Scientist: The binder covers a helix and neighbouring strands on a putative Se/S carrier protein-like domain-containing protein from Peptoniphilus.

The target sequence, possibly a single domain, is: MSEKVVIVTFESVTDAMAMEEAVKGSGLNGMLIPLPDELSAGCGYAWKHVLAEREPLEALIGEKALDYDKLLEWER

The starting minibinder, of 74 residues, is: MSREEYLRALELLEDPDAELSEEEWYEIFRAAGFSRQSSRMFADWMRRRRGGEDEEEYRAVREEVRRRIERKLQ

The two are predicted to dock like this:
Amino acid sequence: MSEKVVIVTFESVTDAMAMEEAVKGSGLNGMLIPLPDELSAGCGYAWKHVLAEREPLEALIGEKALDYDKLLEWER
Amino acid sequence: MSREEYLRALELLEDPDAELSEEEWYEIFRAAGFSRQSSRMFADWMRRRRGGEDEEEYRAVREEVRRRIERKLQ
Repeated sequence: MSEKVVIVTFESVTDAMAMEEAVKGSGLNGMLIPLPDELSAGCGYAWKHVLAEREPLEALIGEKALDYDKLLEWER
Repeated sequence: MSREEYLRALELLEDPDAELSEEEWYEIFRAAGFSRQSSRMFADWMRRRRGGEDEEEYRAVREEVRRRIERKLQ
């Protein structure tokens, strides 16, 4: 069964670290994964997030001024 | 995580020239509060990146993780 998720990519590992810290402190639901082969980004890790939480994730990103490369909905 | 575990992680980071093992990096990232999965991925990254063309990013990650562990001791 396919699932659609939010994927956030990063230019650096420190940006990925900041994303995980912020999300874990917020109680939202996501995790770091290896960057899917279909995507091209500066670092080899991506944040995978529950689609239903896209809006609160975007709000958290703005609130914490988190840096990222791309934020997209992705289906595997 | 205990105060002793935080202090151990900082001890490992004390010598910037030390070659830390992947397992030592794993424990350091765990002490900084990262998940088991993320800690394993970052530890593998640190092991592969020491002394390479990404030395600046290696140093930035090392300093950031140290700072996060220090915050947990406050």

What is that surface like?

Colleague: The target's helix presents nonpolar Val13 and Met17 beside acidic Glu20 and Glu21, and its strands add Leu32, Ile33, Pro34 and Tyr45. The binder meets them with helices 3 and 4 and a loop. All structures and outcomes here are computed, not measured, with each substitution judged by how a prediction rates the interface. Each mutant is compared with the reference, the best design so far.

Scientist: What does R68M do in binder helix 4?

Colleague: It ranks higher and becomes the reference. Arg68 lies against target Met17 and forms a salt bridge with Glu21, whereas Met68 simply rests on Glu21. That charge pair appears dispensable, though the contacts don't explain the gain.

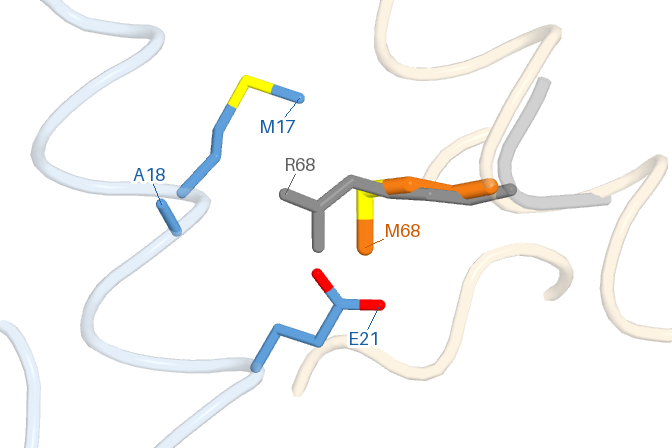
R68M near target Met17, Ala18 and Glu21, with the old side chain gray, the new one orange and target residues blue. Dashes in these pictures mark polar contacts in a single prediction; a bond that most other predictions lack is treated as absent in the text.

Scientist: And F34Y, in the binder's loop?

Colleague: It is a far poorer predicted binder. Phe34 sits against target Met17 and Glu20, but the mutant cannot be placed reliably. The added hydroxyl may be hard to accommodate.

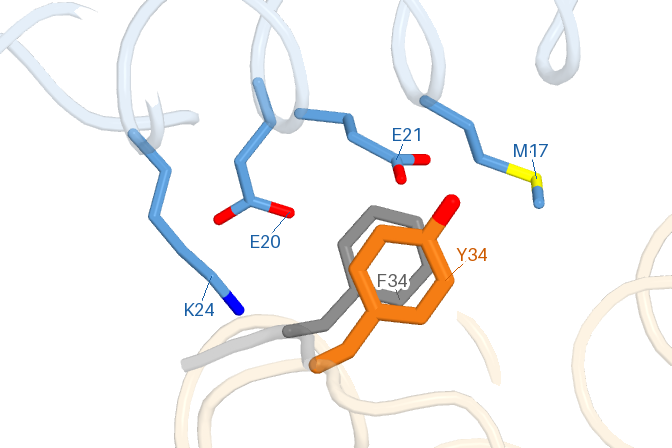
F34Y with target Met17, Glu20, Glu21 and Lys24.

Scientist: What about Q37M in helix 3 with V65I in helix 4?

Colleague: The pair ranks lower. Binder residue 37 trades a hydrogen bond to the target's Leu32 backbone for packing against Met31, while Ile65 presses on Met17, which valine only grazes. The lost bond may outweigh the packing, but neither substitution is isolated.

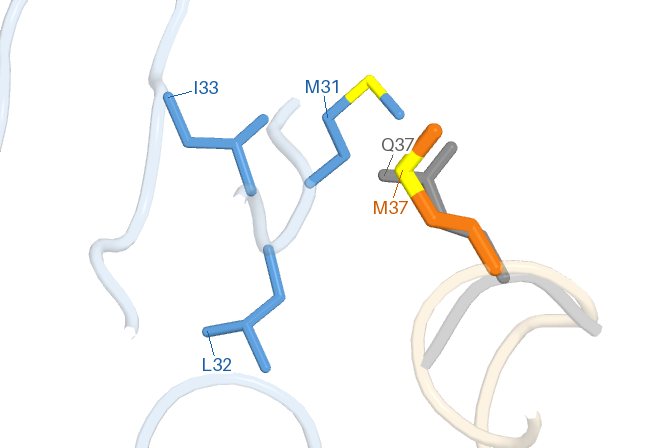
Q37M with target Met31, Leu32 and Ile33.

Scientist: How does F34G fare?

Colleague: It is far inferior by the score, with no dependable binding arrangement. Glycine removes the side chain covering target Met17 and Glu20, and may loosen the loop.

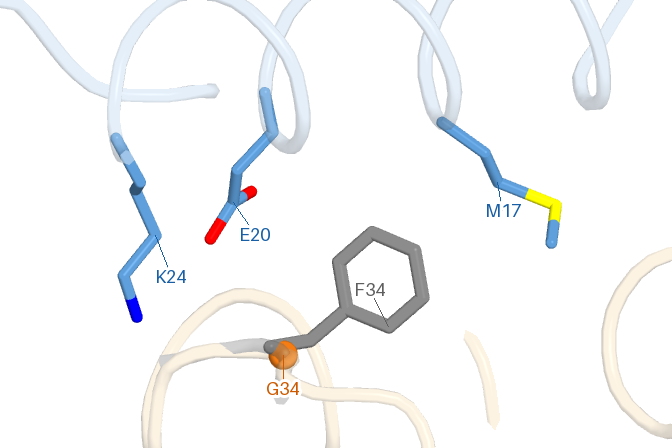
F34G laid onto the reference pose, with target Met17, Glu20 and Lys24.

Scientist: And M68V?

Colleague: It ranks far lower. Met68 reaches target Glu21, while the valine mutant has no clear placement. A short, branched side chain may lack the reach and suit the helix less.

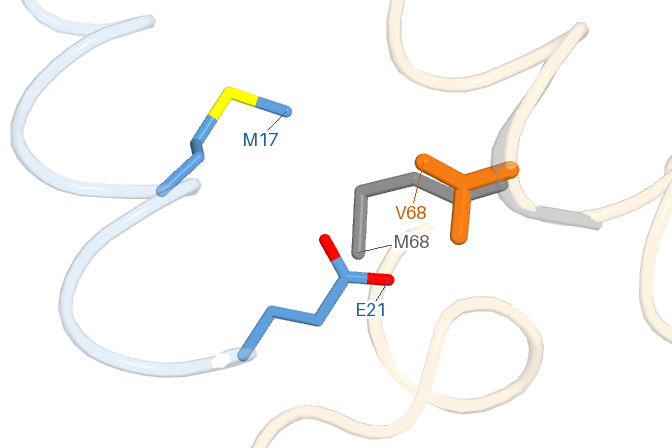
M68V laid onto the reference pose, with target Met17 and Glu21.

Scientist: What happens with V61I in helix 4?

Colleague: The ranking is about the same, so valine stays. Both side chains touch target Val13, Thr14 and Met17. Binder Glu57 gains contact with target Ser12, without evident benefit.

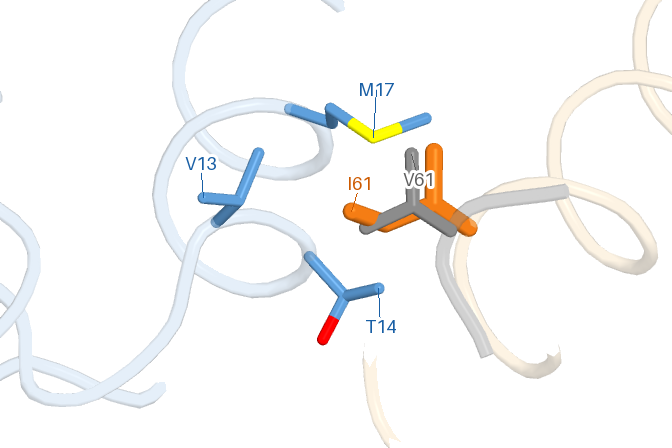
V61I with target Val13, Thr14 and Met17.

Scientist: And M41R in helix 3 with R71V in helix 4?

Colleague: They are predicted to weaken binding greatly, leaving the complex uncertain. Met41 nestles among target Leu32, Ile33, Pro34 and Tyr45, and Arg71 forms a salt bridge with Glu21. Charge in that nonpolar patch, loss of the bridge, or both could be responsible.

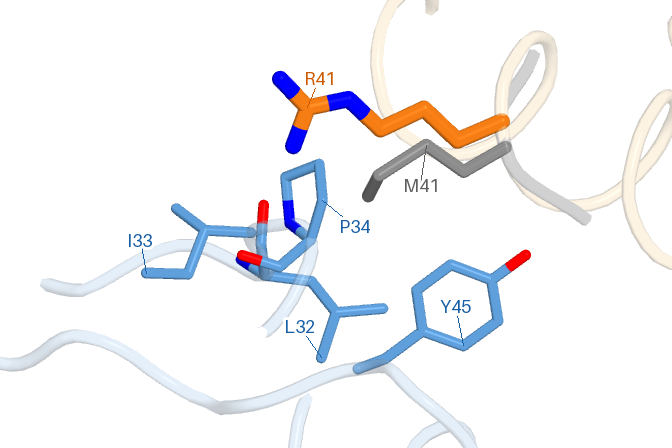
M41R laid onto the reference pose, with target Leu32, Ile33, Pro34 and Tyr45.

Scientist: What does F34D give?

Colleague: A far poorer predicted binder, with no trustworthy pose. Aspartate probably cannot replace the ring's packing on target Met17, and may repel Glu20.

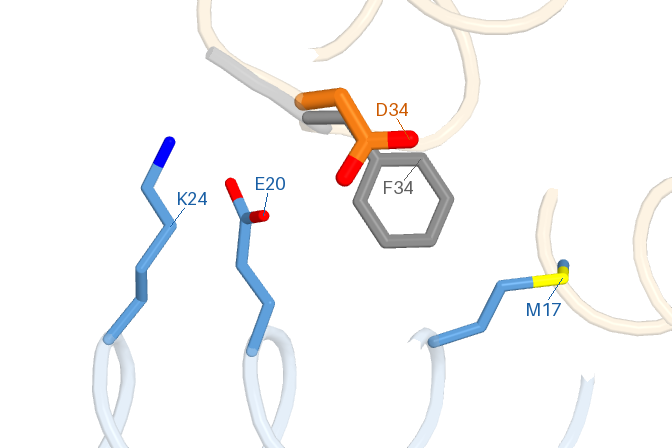
F34D laid onto the reference pose, with target Met17, Glu20 and Lys24.

Scientist: And F34L?

Colleague: It is superior by the score and joins R68M in the reference. Leu34 keeps contact with target Glu20 but leaves Met17, which binder Phe29 and Val65 now contact. A smaller, still nonpolar side chain may let those neighbours settle closer.

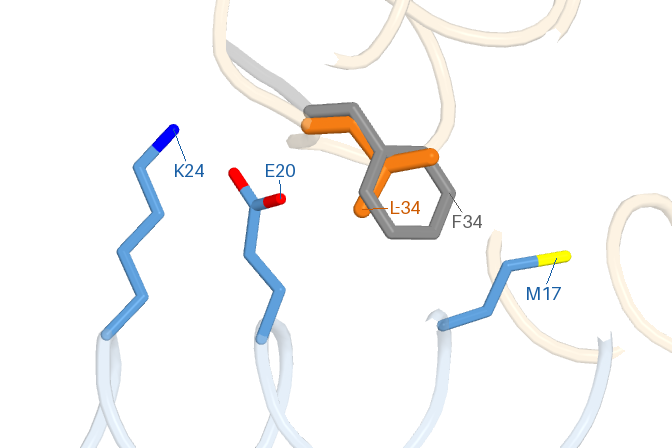
F34L with target Met17, Glu20 and Lys24.

Scientist: How about G33N in the loop with E57D in helix 4?

Colleague: This mutant ranks far lower. Asn33 keeps glycine's backbone hydrogen bond to target Lys24. The shorter Asp57 loses the bond to the target's Val13 backbone, although binder Glu64 gains contact with Thr14. Lost reach is a plausible cause, but replacing glycine could also strain the loop.

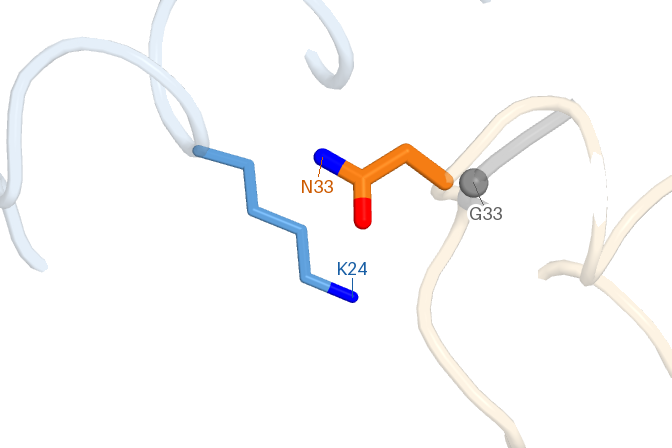
G33N with target Lys24.

Scientist: What does S35Y do in that loop?

Colleague: It is predicted to weaken binding sharply, and no convincing pose emerges. Ser35 hydrogen-bonds to target Glu20 through both backbone and side chain. Tyrosine's hydroxyl probably lies too far out to stand in.

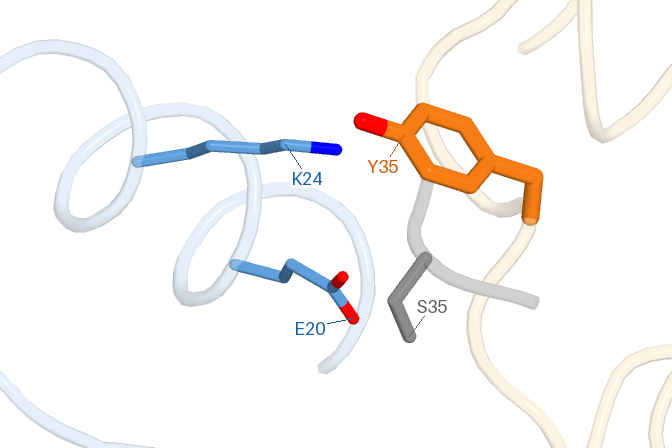
S35Y laid onto the reference pose, with target Glu20 and Lys24.

Scientist: And S35K?

Colleague: It too ranks far lower, with its placement unresolved. Lysine could in principle pair with target Glu20, so serine's compact hydrogen-bonding geometry seems to matter more than opposite charge.

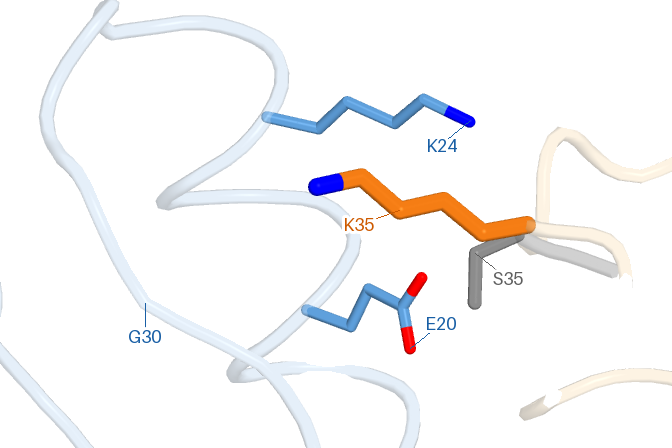
S35K laid onto the reference pose, with target Glu20, Lys24 and Gly30.

Scientist: What about E64Q with V65A, both in helix 4?

Colleague: Together they are predicted to strengthen binding, and both enter the reference. Glu64 touches target Met17 but sits near the like-charged Glu21. Neutral Gln64 keeps Met17, leans on Thr14 and hydrogen-bonds to its backbone, while Ala65 largely gives up valine's contact with Met17. Reduced repulsion and the new bond may explain the gain, though the two substitutions' shares are unknown.

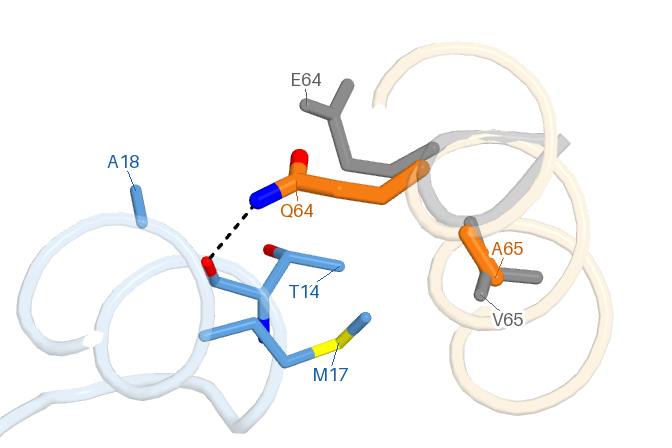
E64Q and V65A with target Thr14, Met17 and Ala18.

Scientist: And W25F in helix 2 with R47M in helix 3?

Colleague: The mutant is about level by the score and isn't kept. Neither position makes lasting contact with the target, before or after.

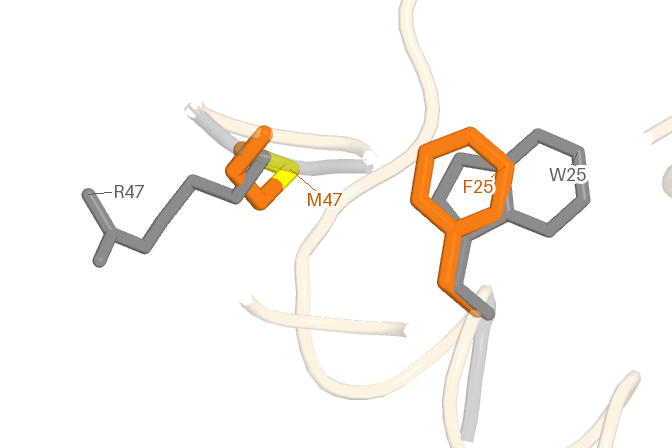
W25F and R47M, with no target residue near enough to draw.

Scientist: How does S38R fare in helix 3?

Colleague: It is far inferior by the score, and its pose is unreliable. Ser38 hydrogen-bonds to target Glu20, and arginine may be too bulky there despite its complementary charge.

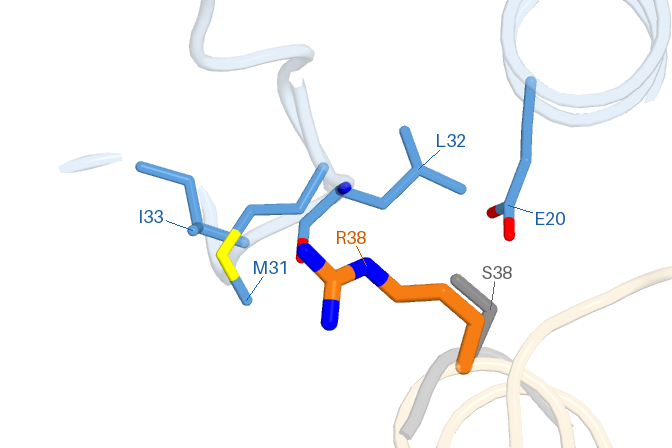
S38R laid onto the reference pose, with target Glu20, Met31, Leu32 and Ile33.

Scientist: And F42V, further along that helix?

Colleague: It ranks about the same, and phenylalanine stays. Phe42 lies against target Val13, Met17, Leu32 and Tyr45, whereas valine just brushes Val13. The contacts don't explain why that loss is tolerated.

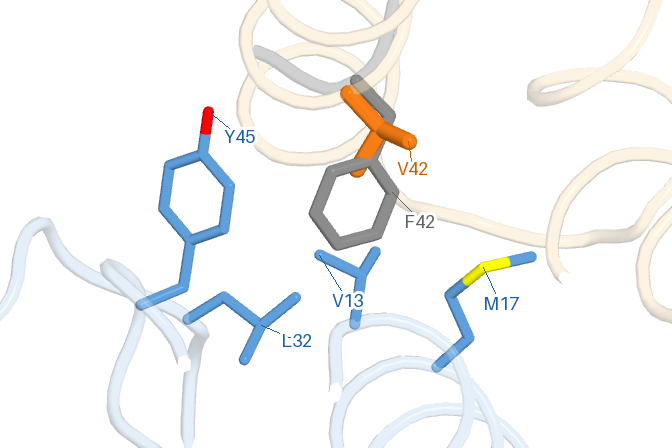
F42V with target Val13, Met17, Leu32 and Tyr45.

Scientist: What if F42V comes with V61L?

Colleague: That is a far poorer predicted binder. Val42 touches target Val13, and Leu61 adds Thr14 to valine's contacts with Val13 and Met17. Elsewhere, binder Leu34 gains target Met17, and binder Glu57 gains Ser12 and a bond to Thr14's backbone, but binder Gly33 loses its bond to Lys24. Since F42V alone is neutral, leucine or the combination is implicated, perhaps by shifting how the binder sits.

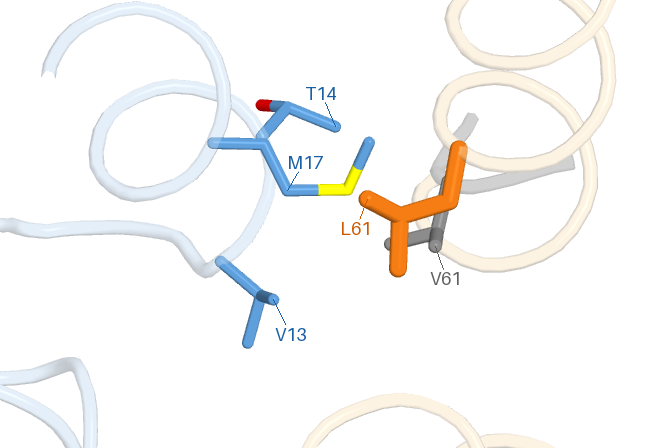
V61L with target Val13, Thr14 and Met17.

Scientist: And V61I on the present reference?

Colleague: Predicted binding is again essentially unchanged, so Val61 remains. Isoleucine keeps target Val13 and Met17 and adds Thr14, to no apparent advantage.

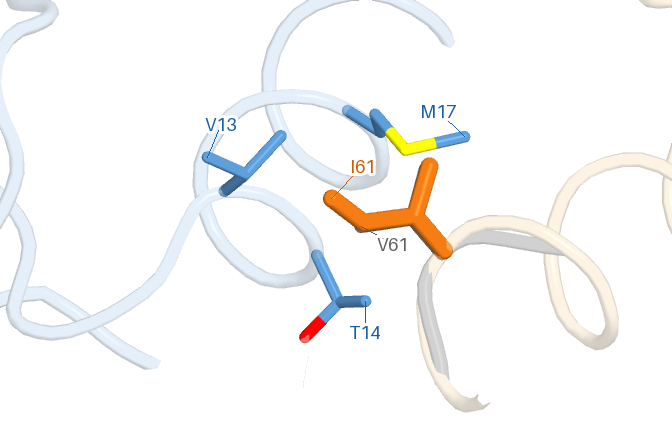
V61I with target Val13, Thr14 and Met17.

Scientist: What does M41W do?

Colleague: It ranks lower. Trp41 adds target Ile33 to methionine's contacts with Leu32, Pro34 and Tyr45, but binder Gln37 loses its hydrogen bond to the Leu32 backbone. The large ring may push those partners apart.

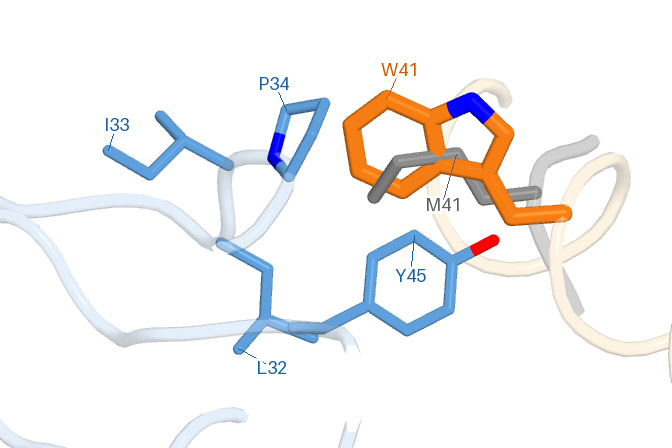
M41W with target Leu32, Ile33, Pro34 and Tyr45.

Scientist: Which design is best overall?

Colleague: The one carrying F34L, E64Q, V65A and R68M. It ranks far higher than the start, and its interface is confidently predicted.

Its sequence is: MSREEYLRALELLEDPDAELSEEEWYEIFRAAGLSRQSSRMFADWMRRRRGGEDEEEYRAVREQARRMIERKLQ

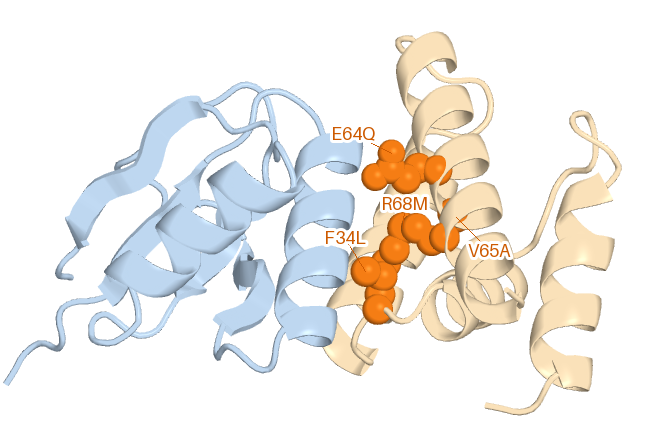
The final complex, with the target pale blue, the binder pale orange and side chains that differ from the start as orange spheres.

Scientist: So what does this target want from a binder?

Colleague: The predictions favor small hydrogen-bonding serines at binder positions 35 and 38, facing target Glu20, beside a nonpolar residue at 34, preferably leucine. They favor flexible methionine at 41 against the target's strands and at 68 against Met17 and Glu21. Binder Phe29, Phe42, Trp45 and Val61 complete the nonpolar cover around target Val13, Met17 and Tyr45, with valine at 42 or isoleucine at 61 tolerated singly.

Long polar side chains also appear favored: binder Gln37, Glu57 and Gln64 reach the target's backbone, and Arg71 pairs with Glu21, though each of these is changed only alongside another substitution.

The predictions argue against bulky residues at 35 or 38, even positively charged ones, and against tyrosine, glycine or aspartate at 34. They also disfavor tryptophan at 41, valine at 68, and Leu61 combined with Val42. Extra packing does not seem to pay here when it costs a hydrogen bond to the target's backbone.